A minibinder against Bacillus anthracis SAICAR synthase

The starting design was a 68-residue minibinder that laid its second and third helices and a loop-like tail against phosphoribosylaminoimidazole-succinocarboxamide (SAICAR) synthase from Bacillus anthracis. All structures and binding outcomes here were computed, and none was tested experimentally.

Target sequence: MQKLELLYEGKAKRIYRTESADMVWVEYKDSATAFNGEKKETITGKGRLNNEITTLLFRKLQEVGIKTHFVEKLSETEQLVKKVSIIPLEVVTRNVIAGSLSKRLGMEEGTVLAEPIVEFYFKDDDLGDPLVTEDHIRVLNVASPEQVSVLRDMALQINQVLIDHFASCRVRLVDFKLEFGVTDEGAIILADEISPDTCRLWDETSNEKFDKDVFRRDLGNLTDAYEEILKRLGGISHV

Starting binder: SPNGNTPEDLALARYIRRQIRNGANHEELFLEVQRFFERHGPRSKRVRKLHRQLKNQLGISDSSSDWD

Co-folded model of the target and the binder:
Amino acid sequence: MQKLELLYEGKAKRIYRTESADMVWVEYKDSATAFNGEKKETITGKGRLNNEITTLLFRKLQEVGIKTHFVEKLSETEQLVKKVSIIPLEVVTRNVIAGSLSKRLGMEEGTVLAEPIVEFYFKDDDLGDPLVTEDHIRVLNVASPEQVSVLRDMALQINQVLIDHFASCRVRLVDFKLEFGVTDEGAIILADEISPDTCRLWDETSNEKFDKDVFRRDLGNLTDAYEEILKRLGGISHV
Amino acid sequence: SPNGNTPEDLALARYIRRQIRNGANHEELFLEVQRFFERHGPRSKRVRKLHRQLKNQLGISDSSSDWD
Repeated sequence: MQKLELLYEGKAKRIYRTESADMVWVEYKDSATAFNGEKKETITGKGRLNNEITTLLFRKLQEVGIKTHFVEKLSETEQLVKKVSIIPLEVVTRNVIAGSLSKRLGMEEGTVLAEPIVEFYFKDDDLGDPLVTEDHIRVLNVASPEQVSVLRDMALQINQVLIDHFASCRVRLVDFKLEFGVTDEGAIILADEISPDTCRLWDETSNEKFDKDVFRRDLGNLTDAYEEILKRLGGISHV
Repeated sequence: SPNGNTPEDLALARYIRRQIRNGANHEELFLEVQRFFERHGPRSKRVRKLHRQLKNQLGISDSSSDWD
């Protein structure tokens, strides 16, 4: 498989054409952004860590029967994925109060929820990816009610698998963001990535943060935090 | 004007819609529009929305906003 023309360069990834109409080549960048793009840095090694961690987590999900776009890892920073039509929703699952949820509900960070919740955000840069209800999704016509039901169910299924997997290595899964795509056959599969950029991940005992909040809140060395997650997941650490 | 519907932006939006309707290759159309943005700067919300729809159809999922 050859890497052909660059199709898109975004904040976190470069996307290239391949010889196959059904696949795209993904390169993970060292760029970090937060606060709707207002905070930006280049952090050497970040792209590798996100690619490696995403590879491990997608393989775990596929092992237990969850459909993902992941095909294979091509290098430390690159992977091959299936081409799907991205549903323009961010699907967020929350197990513990953190981030914007704390402010929106007036609840203390770290409060454990009795049951996980699923939120939807509309992916539109001009609007700042606003939180949307299922009625808003219907008005926007970006997913059918049946598709929204599938997204919610898949998010909760993935949540349970990842909670158990992270707990096995003493990590608490606080919350995470997913994106999904539709295959040519109409099936919904997991796309994008699962990494410390898209999850809040805390040490089970101390609640030390091993995720992008380290960058957002200037808490320490981002790559040290991400290397810890890679190590706990059984990956090869370069520290 | 970022909010304006200039004759040029309306014509570009019609062009994009026509190409999609006529079965144009979505990758080539996406790249054509992207190169146009590179030469001419940001366009109206209408044209950016169409470009984003093409991006999603190509499986490109690199959110530009920071999720929570």

The helices covered the target's L7 and Y8 and formed salt bridges on either side. In the tail, W67 rested against target V92, F176 and K177, while D68 paired with target R94 and R200.

Trial 1 introduced S64→W/D66→Y/D68→N into the binder. S64 had no stable partner, D66 paired with target K212, and D68 held the two arginines. Predicted affinity was lower. The tail rearranged, with Y66 entering W67's site and N68 lacking the salt bridges, so lost negative charge may have contributed.

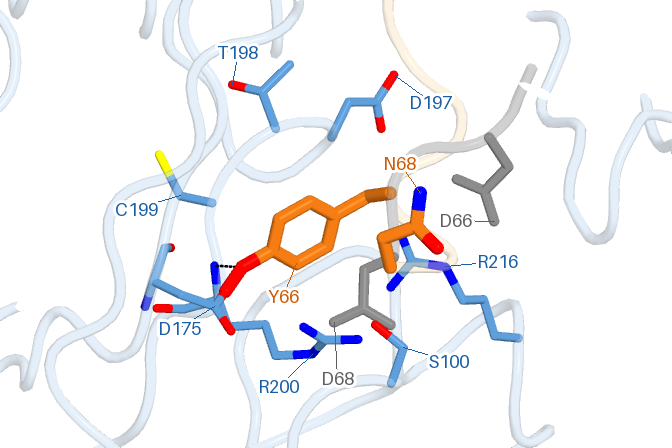
D66→Y/D68→N near target S100, D175 and R200, with the old binder overlaid on the new pose, old side chains gray, new ones orange and target residues blue. The close-ups each come from a single predicted structure, whose polar contacts are dashed; only those that persist from model to model count as bonds in the text.

Trial 2 made E27→W/L31→G/N56→V. E27 had paired with target R17 and K83, while L31 and N56 touched target L7 and I86, respectively. The set was predicted to diminish binding greatly. No reliable pose emerged, though losing salt bridges and placing glycine in a helix are plausible causes.

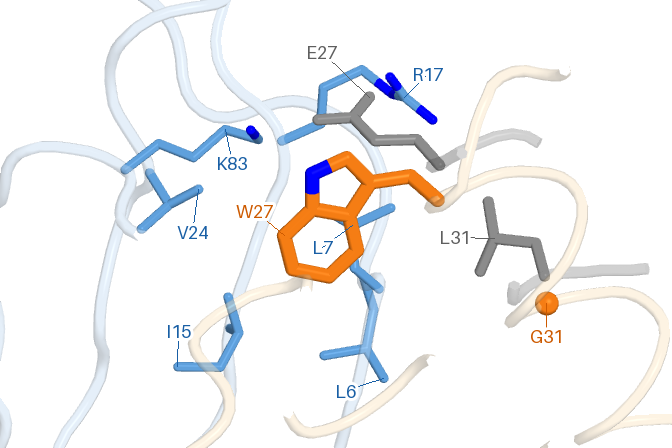
E27→W/L31→G beside target L7, R17 and K83.

In trial 3, F30→Y/K55→Y replaced two residues that leaned on target Y8. Predicted affinity fell sharply. The binder could not be placed with confidence, leaving no contacts to explain why.

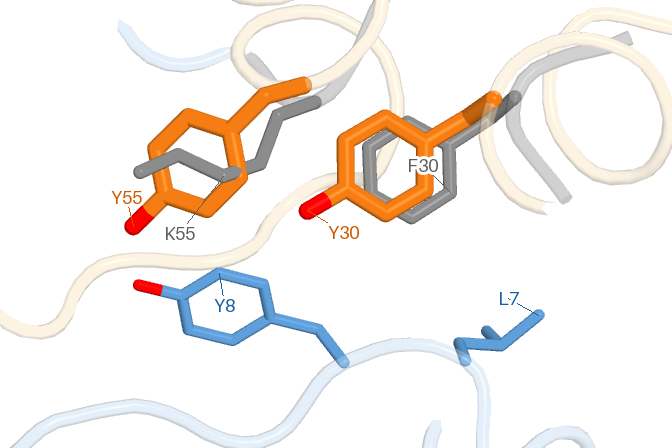
F30→Y/K55→Y beside target L7 and Y8.

Trial 4 tried S64→E/S65→E, where only S65 had grazed the target, at K11 and E90. Predicted affinity was slightly higher, making this the best design so far. E64 reached target K11, perhaps helped by opposite charge, while E65 sat near the like-charged target D125 and D129, possibly limiting the gain.

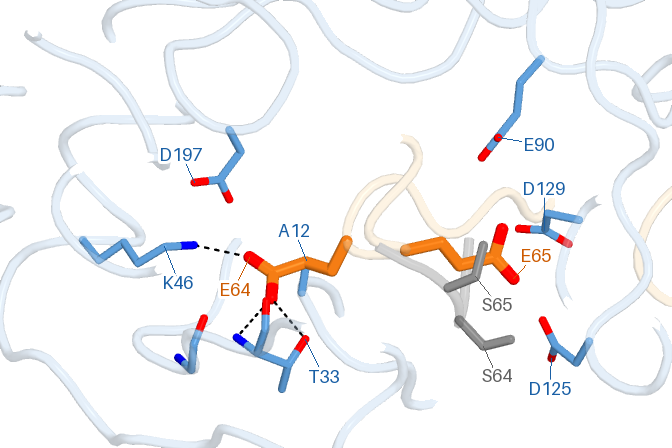
S64→E/S65→E near target A12, D125 and D129.

Trial 5 added N56→L/E65→R/D66→E to that design. N56 had touched target I86, E65 faced the acidic loop, and D66 paired with target R216. Predicted affinity slipped slightly. L56 gained target P88, and R65 and E66 both hydrogen-bonded to target N36, but these gains may not have repaid the lost salt bridge.

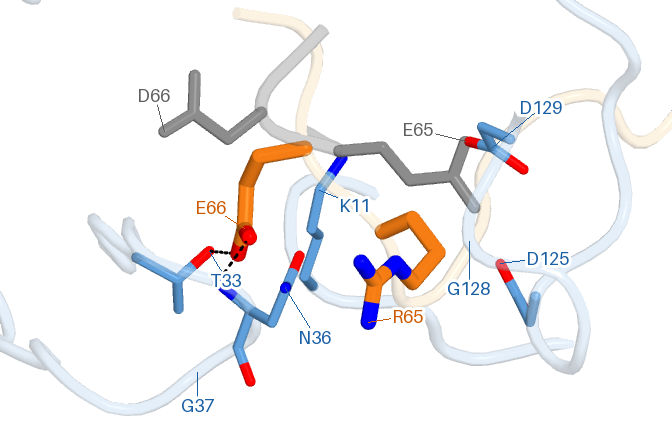
E65→R/D66→E near target T33, N36 and D125.

Trial 6 combined E28→D/N56→F. E28 had no lasting contact by then, and N56 shared a backbone hydrogen bond with target I86. The pair was predicted to boost binding slightly and was carried forward. D28 formed a salt bridge with target R17, while F56 kept the backbone bond and spread its ring across target I86, P88 and K123. Either could account for the gain.

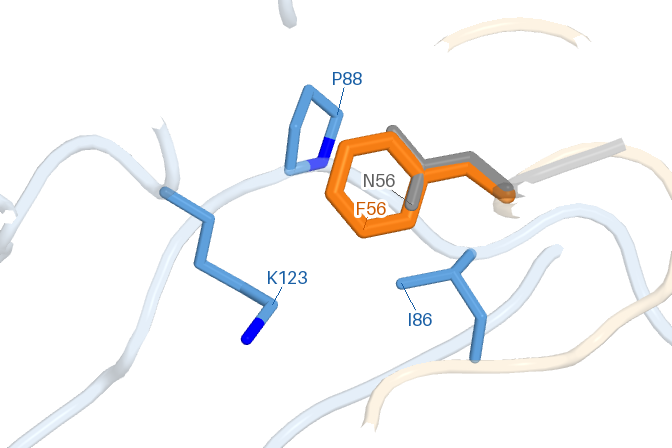
N56→F beside target I86, P88 and K123.

Trial 7 tested E65→R/D66→E. E65 had rested on target G128 and D129, and D66 paired with target K212 and R216. Predicted affinity was essentially unchanged, and neither mutation was kept. R65 hydrogen-bonded to target N36 and E66 switched to target K11, while D68 lost target R94, suggesting an even trade.

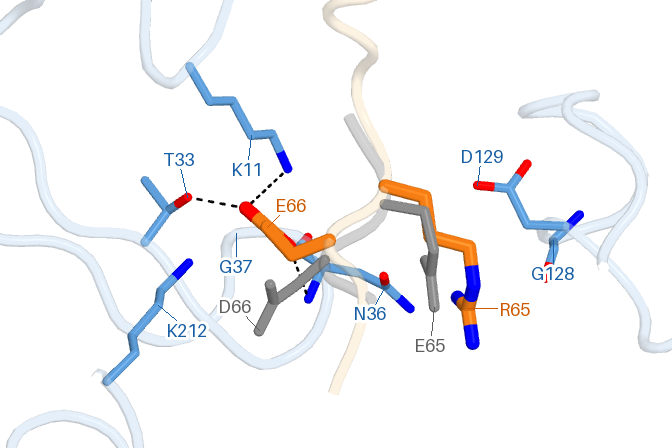
E65→R/D66→E near target K11, N36 and D129.

With D62→Y/D66→Y, trial 8 replaced one aspartate bonded to the target backbone from K11 to K13 and another paired with target K212 and R216. Predicted affinity dropped. Y62 moved to the target loop around D124, and Y66 again entered W67's site. The rings apparently could not make up for the aspartates' polar contacts.

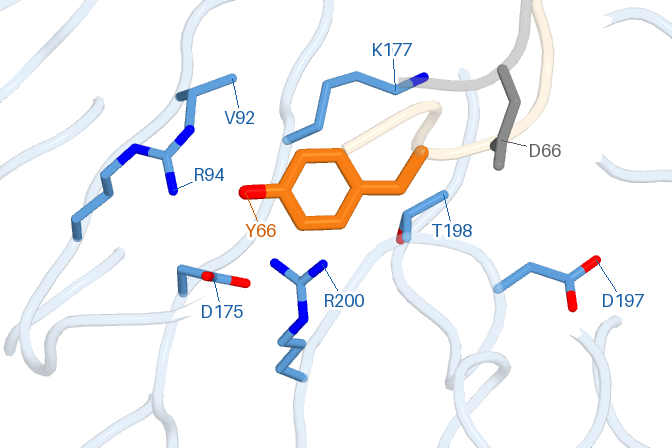
D66→Y near target V92, D175 and K177, with the old binder overlaid on the new pose.

Trial 9 made K55→W/E64→Y, at residues touching target Y8 and D125, respectively. Predicted affinity was far lower. W55 stayed on target Y8, Y64 moved to target K177 and T198, and Q34 lost its hydrogen bond to target L7. The added bulk may have disturbed the fit, though the contacts hardly explain so large a loss.

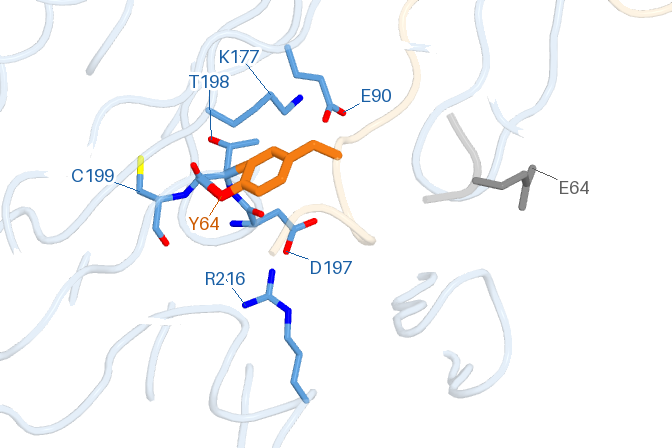
E64→Y near target K177, D197 and T198, with the old binder overlaid on the new pose.

Trial 10 brought N25→S/F56→L/D66→E. N25 had brushed target R17, F56 covered target I86, P88 and K123, and D66 held its two salt bridges. The combination was predicted to diminish binding. S25 changed little, but L56 no longer reached target K123 and E66 kept only target R216, either of which might have mattered.

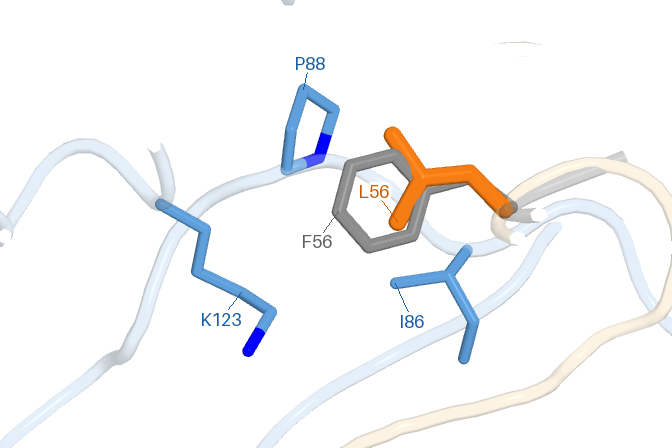
F56→L beside target I86, P88 and K123.

In trial 11, F56→L/E64→D/E65→R altered the same phenylalanine and two glutamates lying along target D125, G128 and D129. Predicted affinity declined. D64 moved to target K11 and A12, and R65 paired with target E90 and D129. Those gains may have been outweighed as L56 missed target K123 and D66 lost its bridge to target R216.

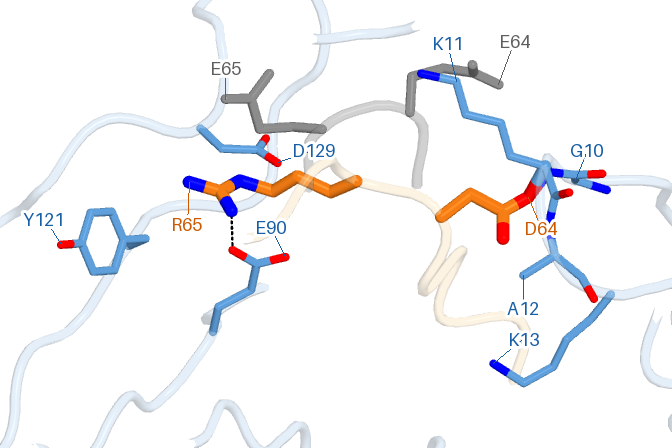
E64→D/E65→R near target K11, E90 and D129, with the old binder overlaid on the new pose.

Trial 12 tried E27→D/F30→Q, where E27 paired with target R17 and K83 and F30 touched target Y8. Predicted affinity was lower. D27 preserved both salt bridges, while Q30 hydrogen-bonded to the backbone of target L7 and Q34 ceased to. Giving up a hydrophobic ring merely to swap hydrogen bonds was probably a poor exchange.

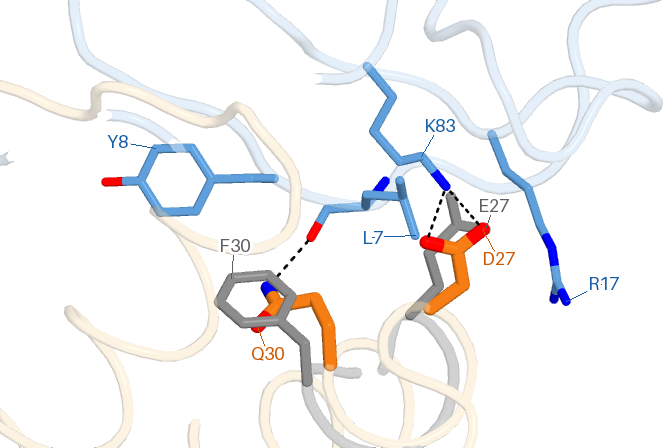
E27→D/F30→Q beside target L7, Y8, R17 and K83.

Trial 13 combined E27→A/E64→D/D66→E. E27 and D66 had each bridged two basic target residues, and E64 touched target D125. Predicted affinity held about level, so the best design so far stood. A27 still touched target R17, D64 stayed by target D125, and E66 hydrogen-bonded along target T33 to N36, perhaps offsetting the lost salt bridges.

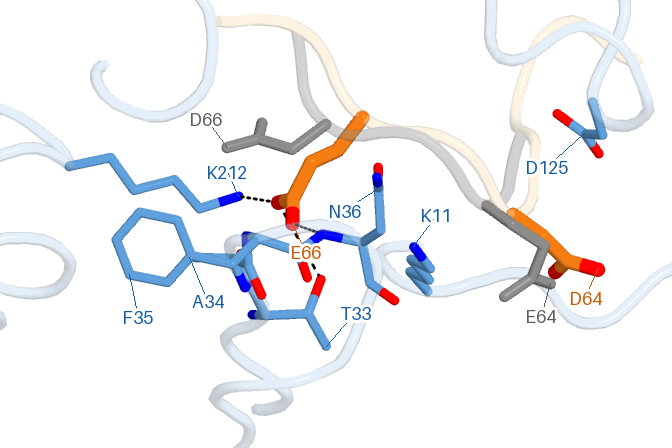
E64→D/D66→E near target T33, N36, D125 and K212.

Trial 14 made N25→Y/L31→H. N25 had scarcely reached target R17, whereas L31 lay against target E5 and L7. The mutations were predicted to diminish binding. Y25 found no stable partner, H31 retained only target L7, and E27 lost its bridge to target K83. Histidine may be too polar for this patch.

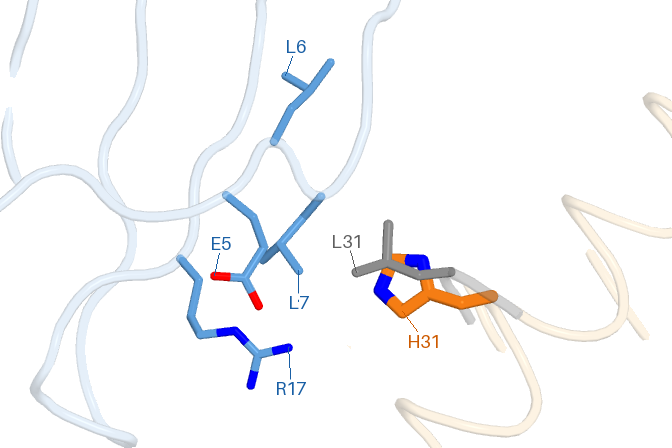
L31→H beside target E5, L7 and R17.

Trial 15 tested F56→N/E65→R, replacing the ring on target I86, P88 and K123 and the glutamate beside target D129. Predicted affinity barely moved, and the pair was not kept. N56 touched only target I86, while R65 lay against target N36, D125 and D129. A better charge match may have balanced the missing ring.

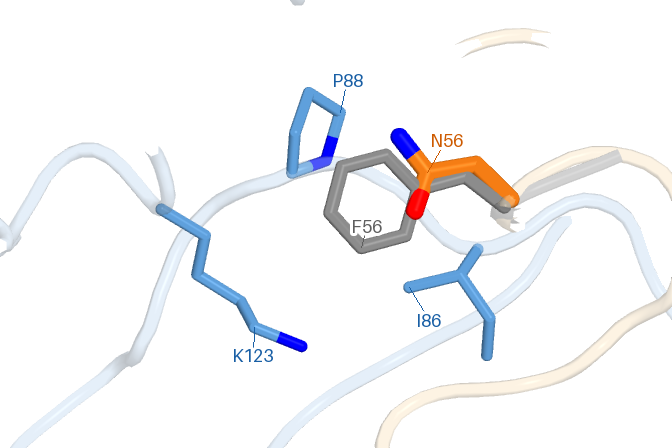
F56→N beside target I86, P88 and K123.

Trial 16 introduced E27→A/Q57→S/D66→E. E27 and D66 had held their salt bridges, and Q57 skimmed target K83 to S85. Predicted affinity was higher, and this became the best design so far. A27 touched target R17, S57 remained peripheral, and E66 touched only target N36. Elsewhere, I60 gained target L7, but with several salt bridges gone, the contacts do not readily explain the improvement.

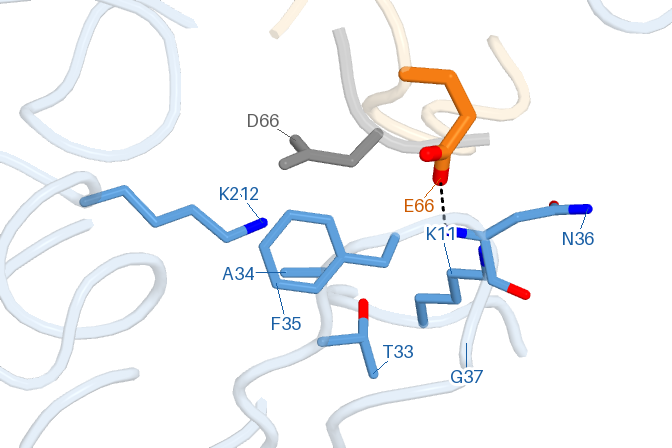
D66→E near target A34, N36 and K212.

Trial 17 followed with F30→L/K55→R/E66→D. F30 by then only grazed target L7 and Y8, K55 lay on target Y8, and E66 on target N36. The set was predicted to boost binding and was kept. L30 settled against target L7, R55 and H51 both met target Y8, and D66 regained its bridge to target R216. Closer helix packing and a better anchored tail could both have helped.

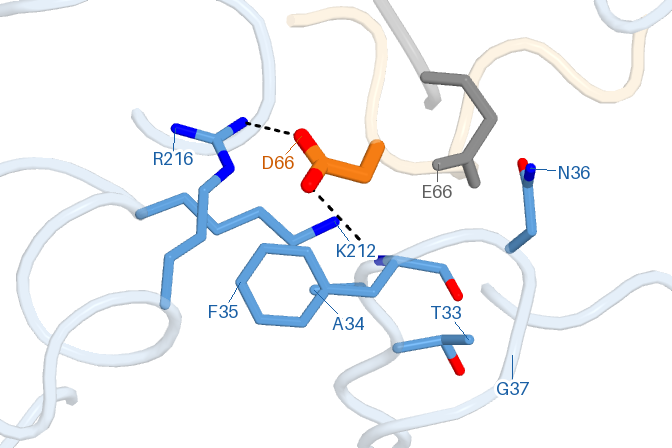
E66→D near target A34, F35 and R216.

Trial 18 made H51→V/S63→N/E65→Q. H51 had rested on target Y8, S63 hydrogen-bonded to target D192, and E65 lightly touched target K212. Predicted affinity went down. N63 bonded to target E90 and E179 and Q65 to target N36, but V51 lost contact and S61 gave up its bond to target E179, which may have cost more.

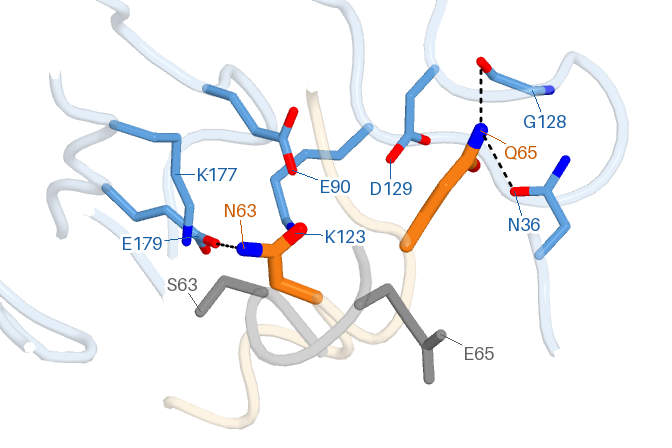
S63→N/E65→Q near target N36, E90 and E179.

The best design overall came from trial 17, with far higher predicted affinity than the start. It carried E27→A/E28→D/F30→L/K55→R/N56→F/Q57→S/S64→E/S65→E.

Final binder: SPNGNTPEDLALARYIRRQIRNGANHADLLLEVQRFFERHGPRSKRVRKLHRQLRFSLGISDSEEDWD

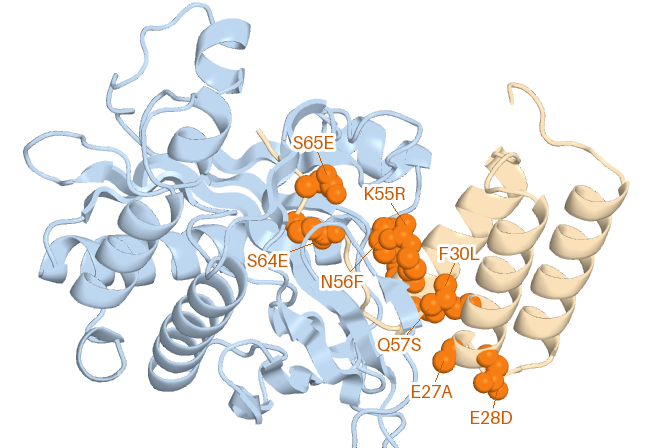
The final complex, with the target pale blue, the binder pale orange and side chains that differ from the start as orange spheres.

The predictions favor a binder that covers target L7 and Y8 closely, using hydrophobic L30, L31 and I60 alongside H51 and R55, with phenylalanine at 56 spanning target I86, P88 and K123. Matching charges flank that surface: D28 meets target R17, and R48 and R52 meet the target's acidic loop around D126. Alanine suffices at 27. In the tail, they favor W67 against target V92 and F176, between aspartates at 66 and 68 that reach the target's arginines.

Because mutations came in groups, these individual preferences remain inferences. The predictions argue against crowding the tail with more aromatic rings, placing tyrosine or tryptophan at 55, or giving up hydrophobic side chains at 30 and 31 for polar ones or glycine.